The starting design is a 121-residue nanobody (VHH) modelled against a rhodanese-related sulfurtransferase, where it sits mostly on loops and the C-terminal tail.

Target sequence: MDGEISPSEVESLLETAEAPRIVDIRSPAAFRRGHIPGSENIPFDELPQRVESLAEADRIVTVCPHGQASVQAARLIGSYEGTDTARVESMHGGLTEWDGEFDTETTDATEGPDAPF

Starting design: EVQLVESGGGLVQPGGSLRLSCAASGFTFRYSAMGWFRQAPGQEREFVAAIRWDGSRTDYSDSAEGRFTISRDNAKNTVYLQMNSLKPEDTGVYFCARRVMKPGEPPRPVWGQGTQVTVSS

Modelled complex:
């Protein structure tokens, strides 16, 4: 693990050609209701079996709601042989401190004149 | 400092076409969901079309489906609405919208100034 990174730093990196791969360790239901655009959902309990999919990454940022469990996820990724040369960071403060854009995979709020927006 | 500037409206005959443009600035357009709404005189503003940040999903109102096409050009920070087979019922002010979403709150649009579309013989 290569330490922690602020949400504002992550947002800045997303505007560059060298944007990190963002790994959201929350449940699929939480991910579908709102997540950082372009992020991948790998729930923490599935991460040991799915970490191989990150093998080609140069920079990885783990995220969770408060920036605590994502530290353990970053450590697990950093210990995997296939990603041990990647820069692996945890976003401190978590998604509750994220002021950037959100994407969603659900239209649960489809009522009213603004639906399906 | 968010700005959404619509253009391309005008007067057109029934059966005609118009292409609306919306130039966006002051936010990370590449990752924002965008849409179009319209408001006829004396009516509530209604949804027309929406497009996901990467363009992989589009949604249309029943009245727009099959006639209108939303698209985006992330290199130009611009969203478009191609309107074909226009009808007098399509007359109104067309607003570009950015979807704003925060944790624990429902998504909501933020509007531009609008561009007038008038379909009349």

All structures and binding outcomes here are computed predictions, and none has been checked by experiment. Residues are numbered sequentially along each chain, not by an antibody scheme.

The binder's CDR1 lies against target Leu14, Glu15, Pro37 and Glu101. Binder Arg52, Arg98 and Arg99 form salt bridges with an acidic stretch holding target Glu101 and Asp103, while binder Trp53 covers target Pro37 and Gly38. The target's tail, Asp114 to Phe117, rests between CDR3 and the binder's framework residues Phe37 and Phe47.

## Step 1: S32A

Binder Ser32, in CDR1, hydrogen-bonds to target Glu101. Replacing it with alanine is predicted to improve binding, and S32A is carried forward. Ala32 simply packs against Glu101. That glutamate already has a charged partner in binder Arg98, so the hydroxyl may have added little.

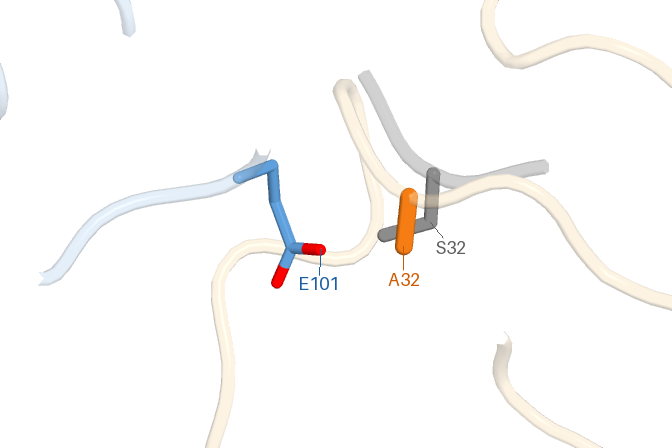
S32A beside target Glu101, with the old side chain in gray, the new one in orange and the target in blue. These views use one predicted model apiece and draw its polar contacts as dashes; the discussion ignores those that don't recur across predictions.

## Step 2: P109Y

Binder Pro109, in CDR3, rests on target Asp114 and Phe117. A tyrosine here is predicted to improve binding and joins the running best. Tyr109 packs against target Phe117 and hydrogen-bonds to its backbone, which probably holds the tail more firmly. Elsewhere, binder Ala33 meets Phe117 as binder Ala97 leaves it, and binder Arg99 gains a hydrogen bond to the backbone of target Phe102.

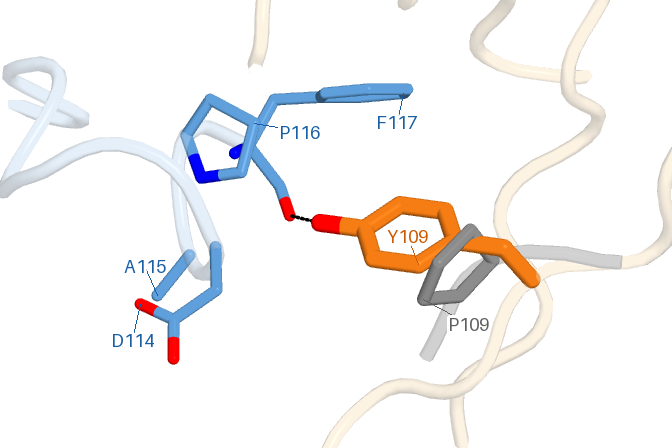
P109Y with the target's tail, Asp114 to Phe117.

## Step 3: D59Y

Binder Asp59, in CDR2, has no consistent target contact in the running best. Changing it to tyrosine is predicted to impair binding, so aspartate stays. The ring reaches target Pro116, but binder Arg99 loses its bond to the backbone of target Phe102. The added bulk may shift the interface at a cost greater than the new contact repays.

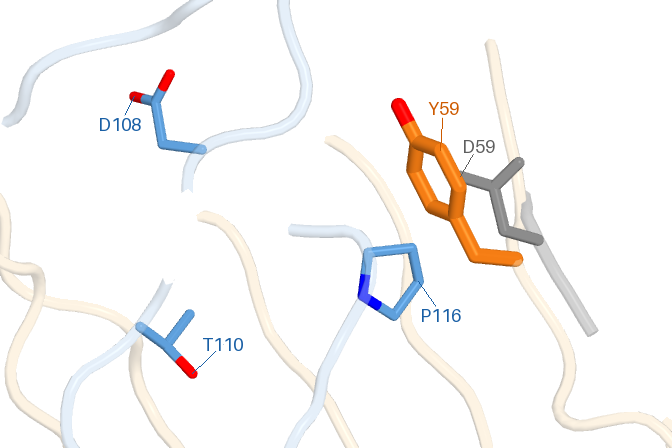
D59Y with target Asp108, Thr110 and Pro116.

## Step 4: Y31L+G104E

Binder Tyr31, in CDR1, lies against target Leu14, Pro37 and Glu101 and hydrogen-bonds to the Leu14 backbone, while binder Gly104, in CDR3, has no regular partner. Together, the substitutions are predicted to improve binding, and both are kept.

Leu31 retains the packing, and binder Arg30 takes over the bond to Leu14. The new Glu104 only grazes target Arg33. Leucine seems sufficient for this patch, though neither substitution can be credited alone.

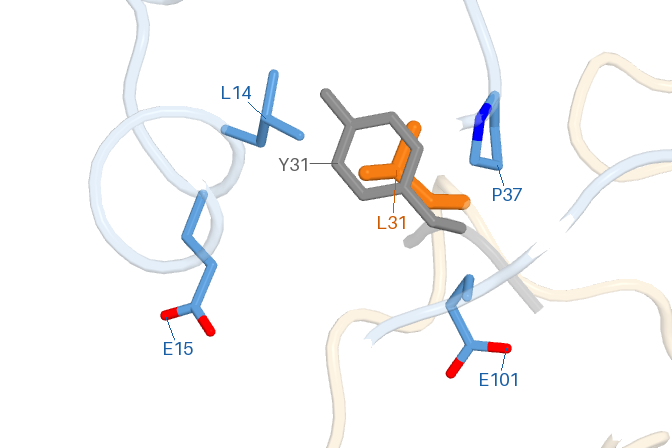
Y31L among target Leu14, Glu15, Pro37 and Glu101.

## Step 5: P103F

Binder Pro103, in CDR3, touches target Gly34 and Phe102. With phenylalanine in its place, binding is predicted to improve, and this variant becomes the running best. The ring keeps contact with target Phe102 and trades Gly34 for target Pro65, Leu95 and Thr96. It probably buries a largely hydrophobic patch that proline is too short to reach.

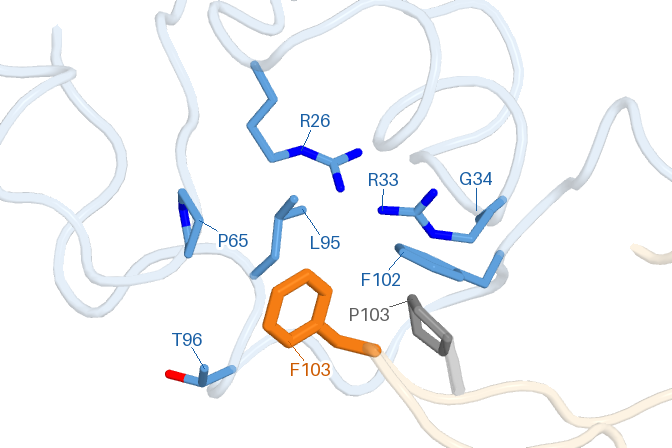
P103F with nearby target residues, including Gly34, Pro65, Leu95, Thr96 and Phe102.

## Step 6: K102R+Y109I

In CDR3, binder Lys102 forms a salt bridge with target Asp99, and binder Tyr109 lies along target Ala115, Pro116 and Phe117, bonding to the last one's backbone. The pair of substitutions is predicted to impair binding and is dropped. Arg102 preserves the salt bridge, whereas Ile109 touches target Asp114 and Phe117 with no hydrogen bond. Losing the tyrosine is the likelier cause, although this step does not separate the two.

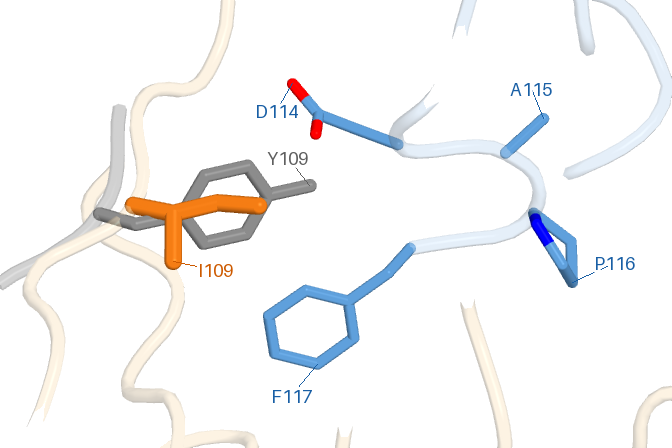
Y109I beside target Asp114, Ala115, Pro116 and Phe117.

## Step 7: R99M

Binder Arg99, in CDR3, hydrogen-bonds to the backbone of target Phe102 and leans on target Phe117. Methionine is predicted to impair binding severely, so arginine remains. Met99 still touches Phe117 but lacks the hydrogen bond, and binder Phe37 and Phe47 both lose their hold on that ring. Arginine appears to help seat the tail against the framework.

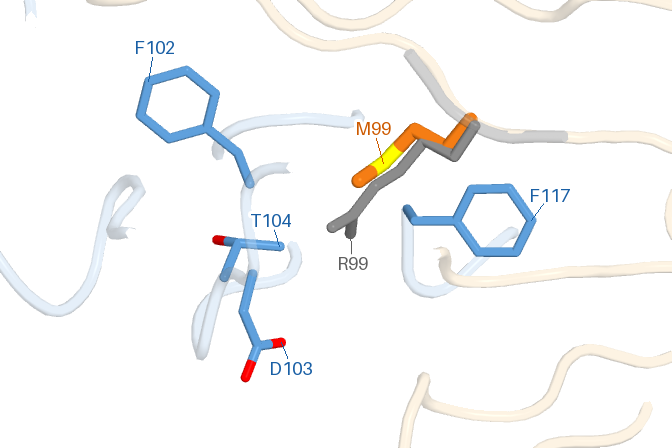
R99M with target Phe102, Asp103, Thr104 and Phe117.

## Step 8: L31S+R52L

Binder Leu31 packs against target Leu14, Pro37 and Glu101, and binder Arg52, in CDR2, forms a salt bridge with target Asp103. Changing both is predicted to impair binding greatly, and neither change is kept. The variant cannot be placed reliably on the target, so its contacts are unknown. Removing a hydrophobic side chain and a charge pair at once plausibly explains the result, but their shares are unclear.

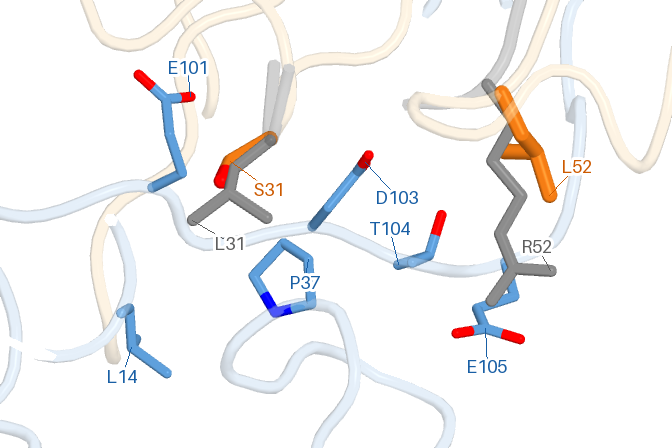
L31S+R52L with target residues including Leu14, Pro37, Glu101 and Asp103.

## Step 9: Y109L

This substitution changes only binder Tyr109, which covers target Ala115 to Phe117 and bonds to the tail's backbone. Leucine is predicted to impair binding, leaving the running best as it is. Leu109 touches Ala115 and Phe117 but loses Pro116 and the hydrogen bond. As with isoleucine, hydrophobic bulk seems a poor substitute for a flat ring tipped with a hydroxyl.

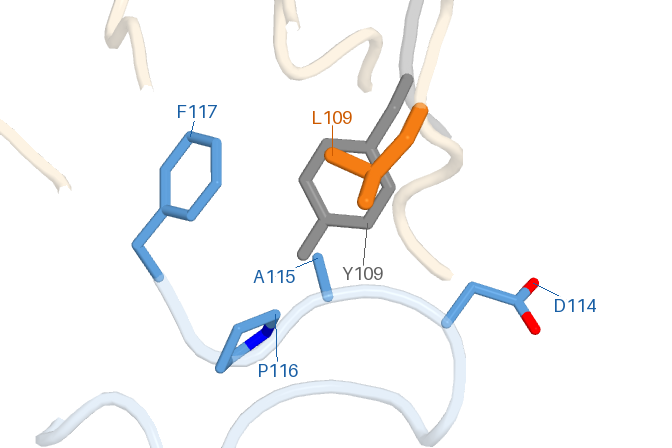
Y109L against target residues Asp114 to Phe117.

## Step 10: R99F

Phenylalanine replaces binder Arg99, the link between the backbone of target Phe102 and target Phe117. Binding is predicted to be strongly impaired, and the substitution is discarded. Phe99 contacts target Ala115 instead. Binder Phe37 and Phe47 both lose Phe117, and Phe47 also loses target Pro116. Flexible and aromatic nonpolar side chains both unsettle the tail, suggesting that arginine's charged, hydrogen-bonding tip matters.

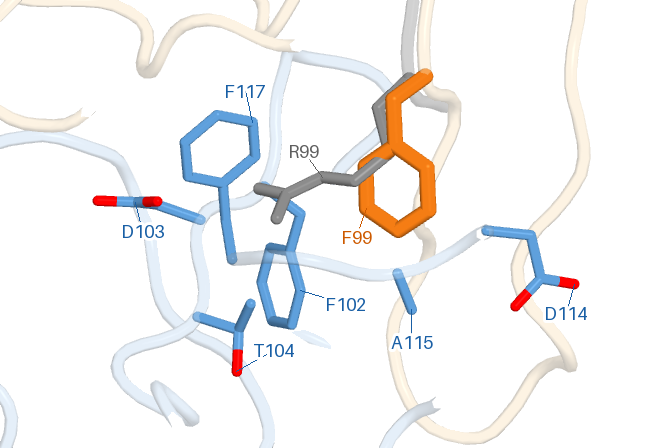
R99F with target Phe102 to Thr104, Asp114, Ala115 and Phe117.

## Step 11: R57D

Binder Arg57, in CDR2, touches and hydrogen-bonds to target Thr107. Reversing its charge is predicted to leave binding about the same, and the running best keeps arginine. Asp57 only brushes target Thr106, while binder Arg99 gains a hydrogen bond to target Thr104. The Thr107 contact may be worth little, or the new bond may offset its loss.

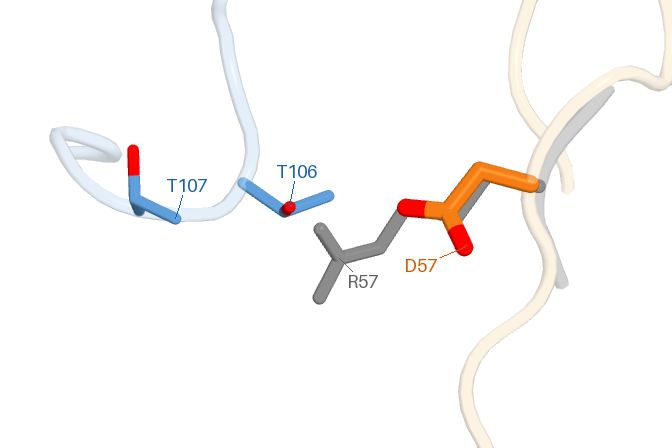
R57D near target Thr106 and Thr107.

## Step 12: R30Y+F103D

Binder Arg30, in CDR1, bonds to the backbone of target Leu14, and binder Phe103 sits against target Pro65, Leu95, Thr96 and Phe102. This combination is predicted to impair binding sharply and is set aside. No dependable model of the complex emerges. A carboxylate would be costly to bury in the patch the phenylalanine occupies, though the change at binder position 30 may also contribute.

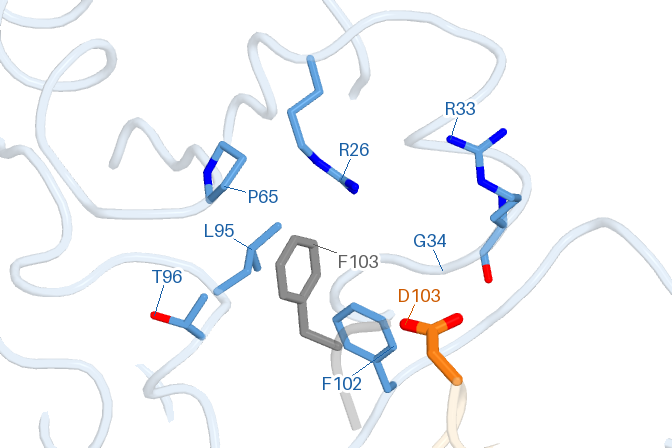
F103D, with the variant laid onto the earlier design's pose, near target Pro65, Leu95, Thr96 and Phe102.

## Step 13: D59M

Binder Asp59 now makes only glancing contact with target Thr107. With methionine, predicted binding is essentially unchanged, so the substitution is not adopted. Met59 packs against Thr107 to no evident benefit. Its flexible chain may fit where the rigid tyrosine ring disturbs the interface.

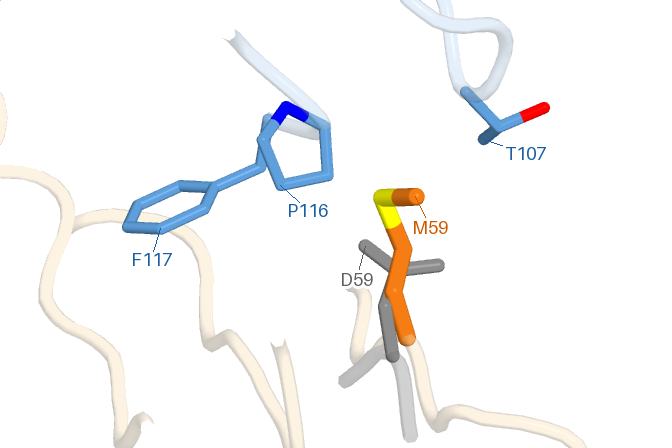
D59M with target Thr107, Pro116 and Phe117.

## Step 14: R57K

Lysine replaces binder Arg57, the hydrogen-bonding partner of target Thr107, and preserves its charge. The change is predicted to make little difference to binding, and arginine stays. Lys57 merely skims target Thr106 and Thr107. Since lysine and aspartate both give up the bond without a clear penalty, this position probably contributes little.

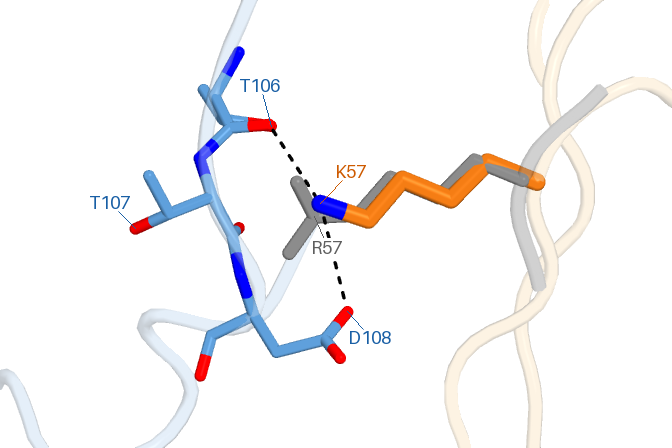
R57K beside target Thr106, Thr107 and Asp108.

## Step 15: L31V

Binder Leu31 spans target Leu14, Pro37 and Glu101. Shortening it to valine is predicted to impair binding, so leucine is retained. Val31 keeps Pro37 and Glu101 but no longer meets Leu14, which suggests that the side chain needs enough length to reach that helix.

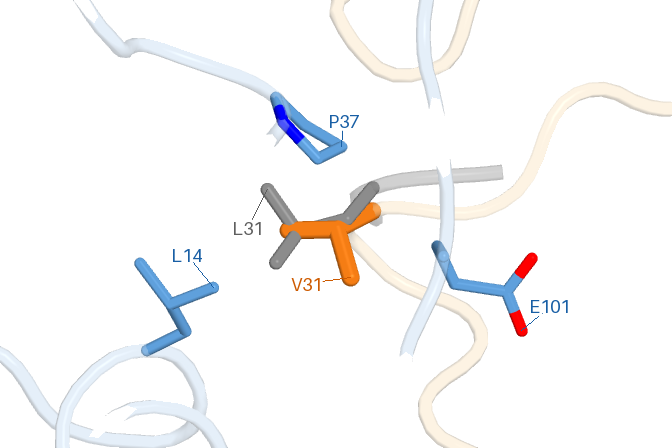
L31V with target Leu14, Pro37 and Glu101.

## Step 16: A33V

Binder Ala33, in CDR1, sits against target Phe117. The larger valine is predicted to impair binding and is not carried forward. Val33 still touches Phe117, but binder Trp53 loses its packing against target Asp103, and binder Arg99 loses its bond to target Phe102. The branched side chain probably crowds these neighbours.

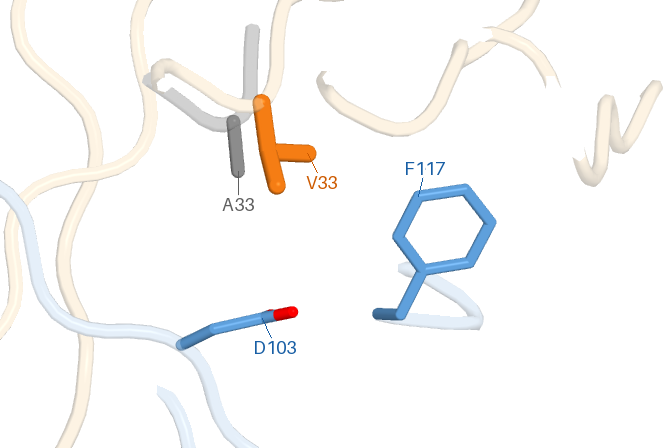
A33V with target Asp103 and Phe117.

## Step 17: W53R+R99D

Binder Trp53, in CDR2, covers target Pro37, Gly38 and Asp103 and hydrogen-bonds to that aspartate, while binder Arg99 holds target Phe102 and Phe117. Substituting both is predicted to impair binding heavily, and the running best stands. The variant's placement is too uncertain to read contacts from. Losing the broad ring and adding a negative charge near an acidic loop could each do harm, and this step cannot tell them apart.

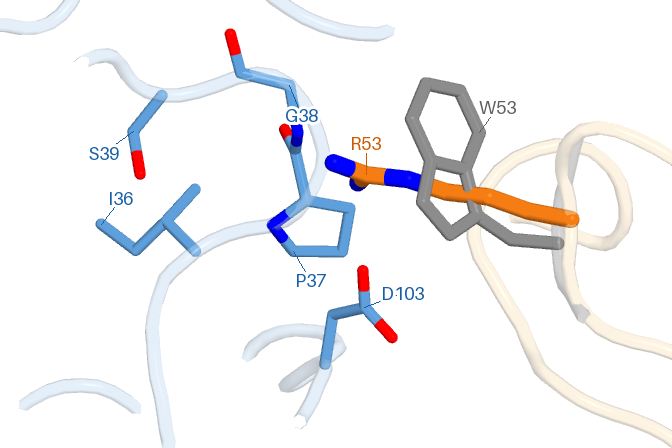
W53R, with the variant laid onto the earlier design's pose, near target Ile36 to Ser39 and Asp103.

## The best design and what the predictions favor

The best design overall comes from step 5 and carries Y31L+S32A+P103F+G104E+P109Y. It is predicted to bind far better than the starting design, and its interface is modelled with confidence.

Final design: EVQLVESGGGLVQPGGSLRLSCAASGFTFRLAAMGWFRQAPGQEREFVAAIRWDGSRTDYSDSAEGRFTISRDNAKNTVYLQMNSLKPEDTGVYFCARRVMKFEEPPRYVWGQGTQVTVSS

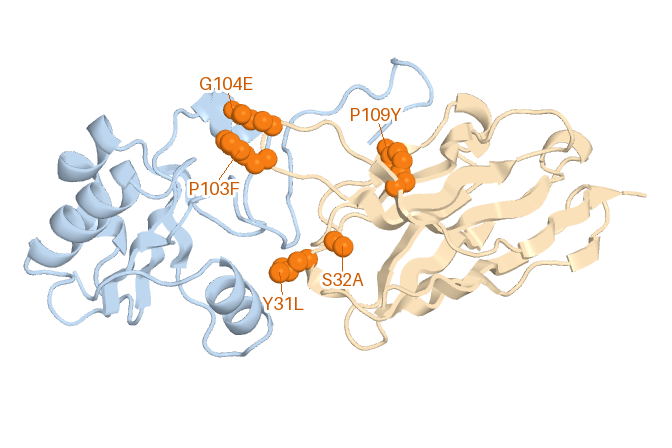
The whole final complex, with the target in pale blue, the binder in pale orange and the side chains that differ from the start as orange spheres.

The predictions favor a binder that encloses the target's terminal Phe117. Binder Phe37 and Phe47 supply an aromatic surface, and Tyr109 adds a ring and a bond to the tail's backbone. Binder Arg99 ties this site to the backbone of target Phe102, and every variant without it fares far worse.

Along the acidic loop, the favored design pairs binder Arg52, Arg98 and Lys102 with target Asp103, Glu101 and Asp99, respectively, and lays binder Trp53 over target Pro37 and Gly38, although none of these is tested alone. On either side, the predictions favor hydrophobic side chains with enough reach: phenylalanine at binder position 103 for the patch around target Leu95, and leucine at binder position 31 for target Leu14 and Pro37. Small alanines suit binder positions 32 and 33, while position 57 tolerates either charge.

On the binder, the predictions argue against nonpolar replacements for Arg99, aliphatic residues at 109, valine at 31 or 33, and tyrosine at 59. They give no reward to a new contact that comes at the expense of the network around binder Arg99 and target Phe117.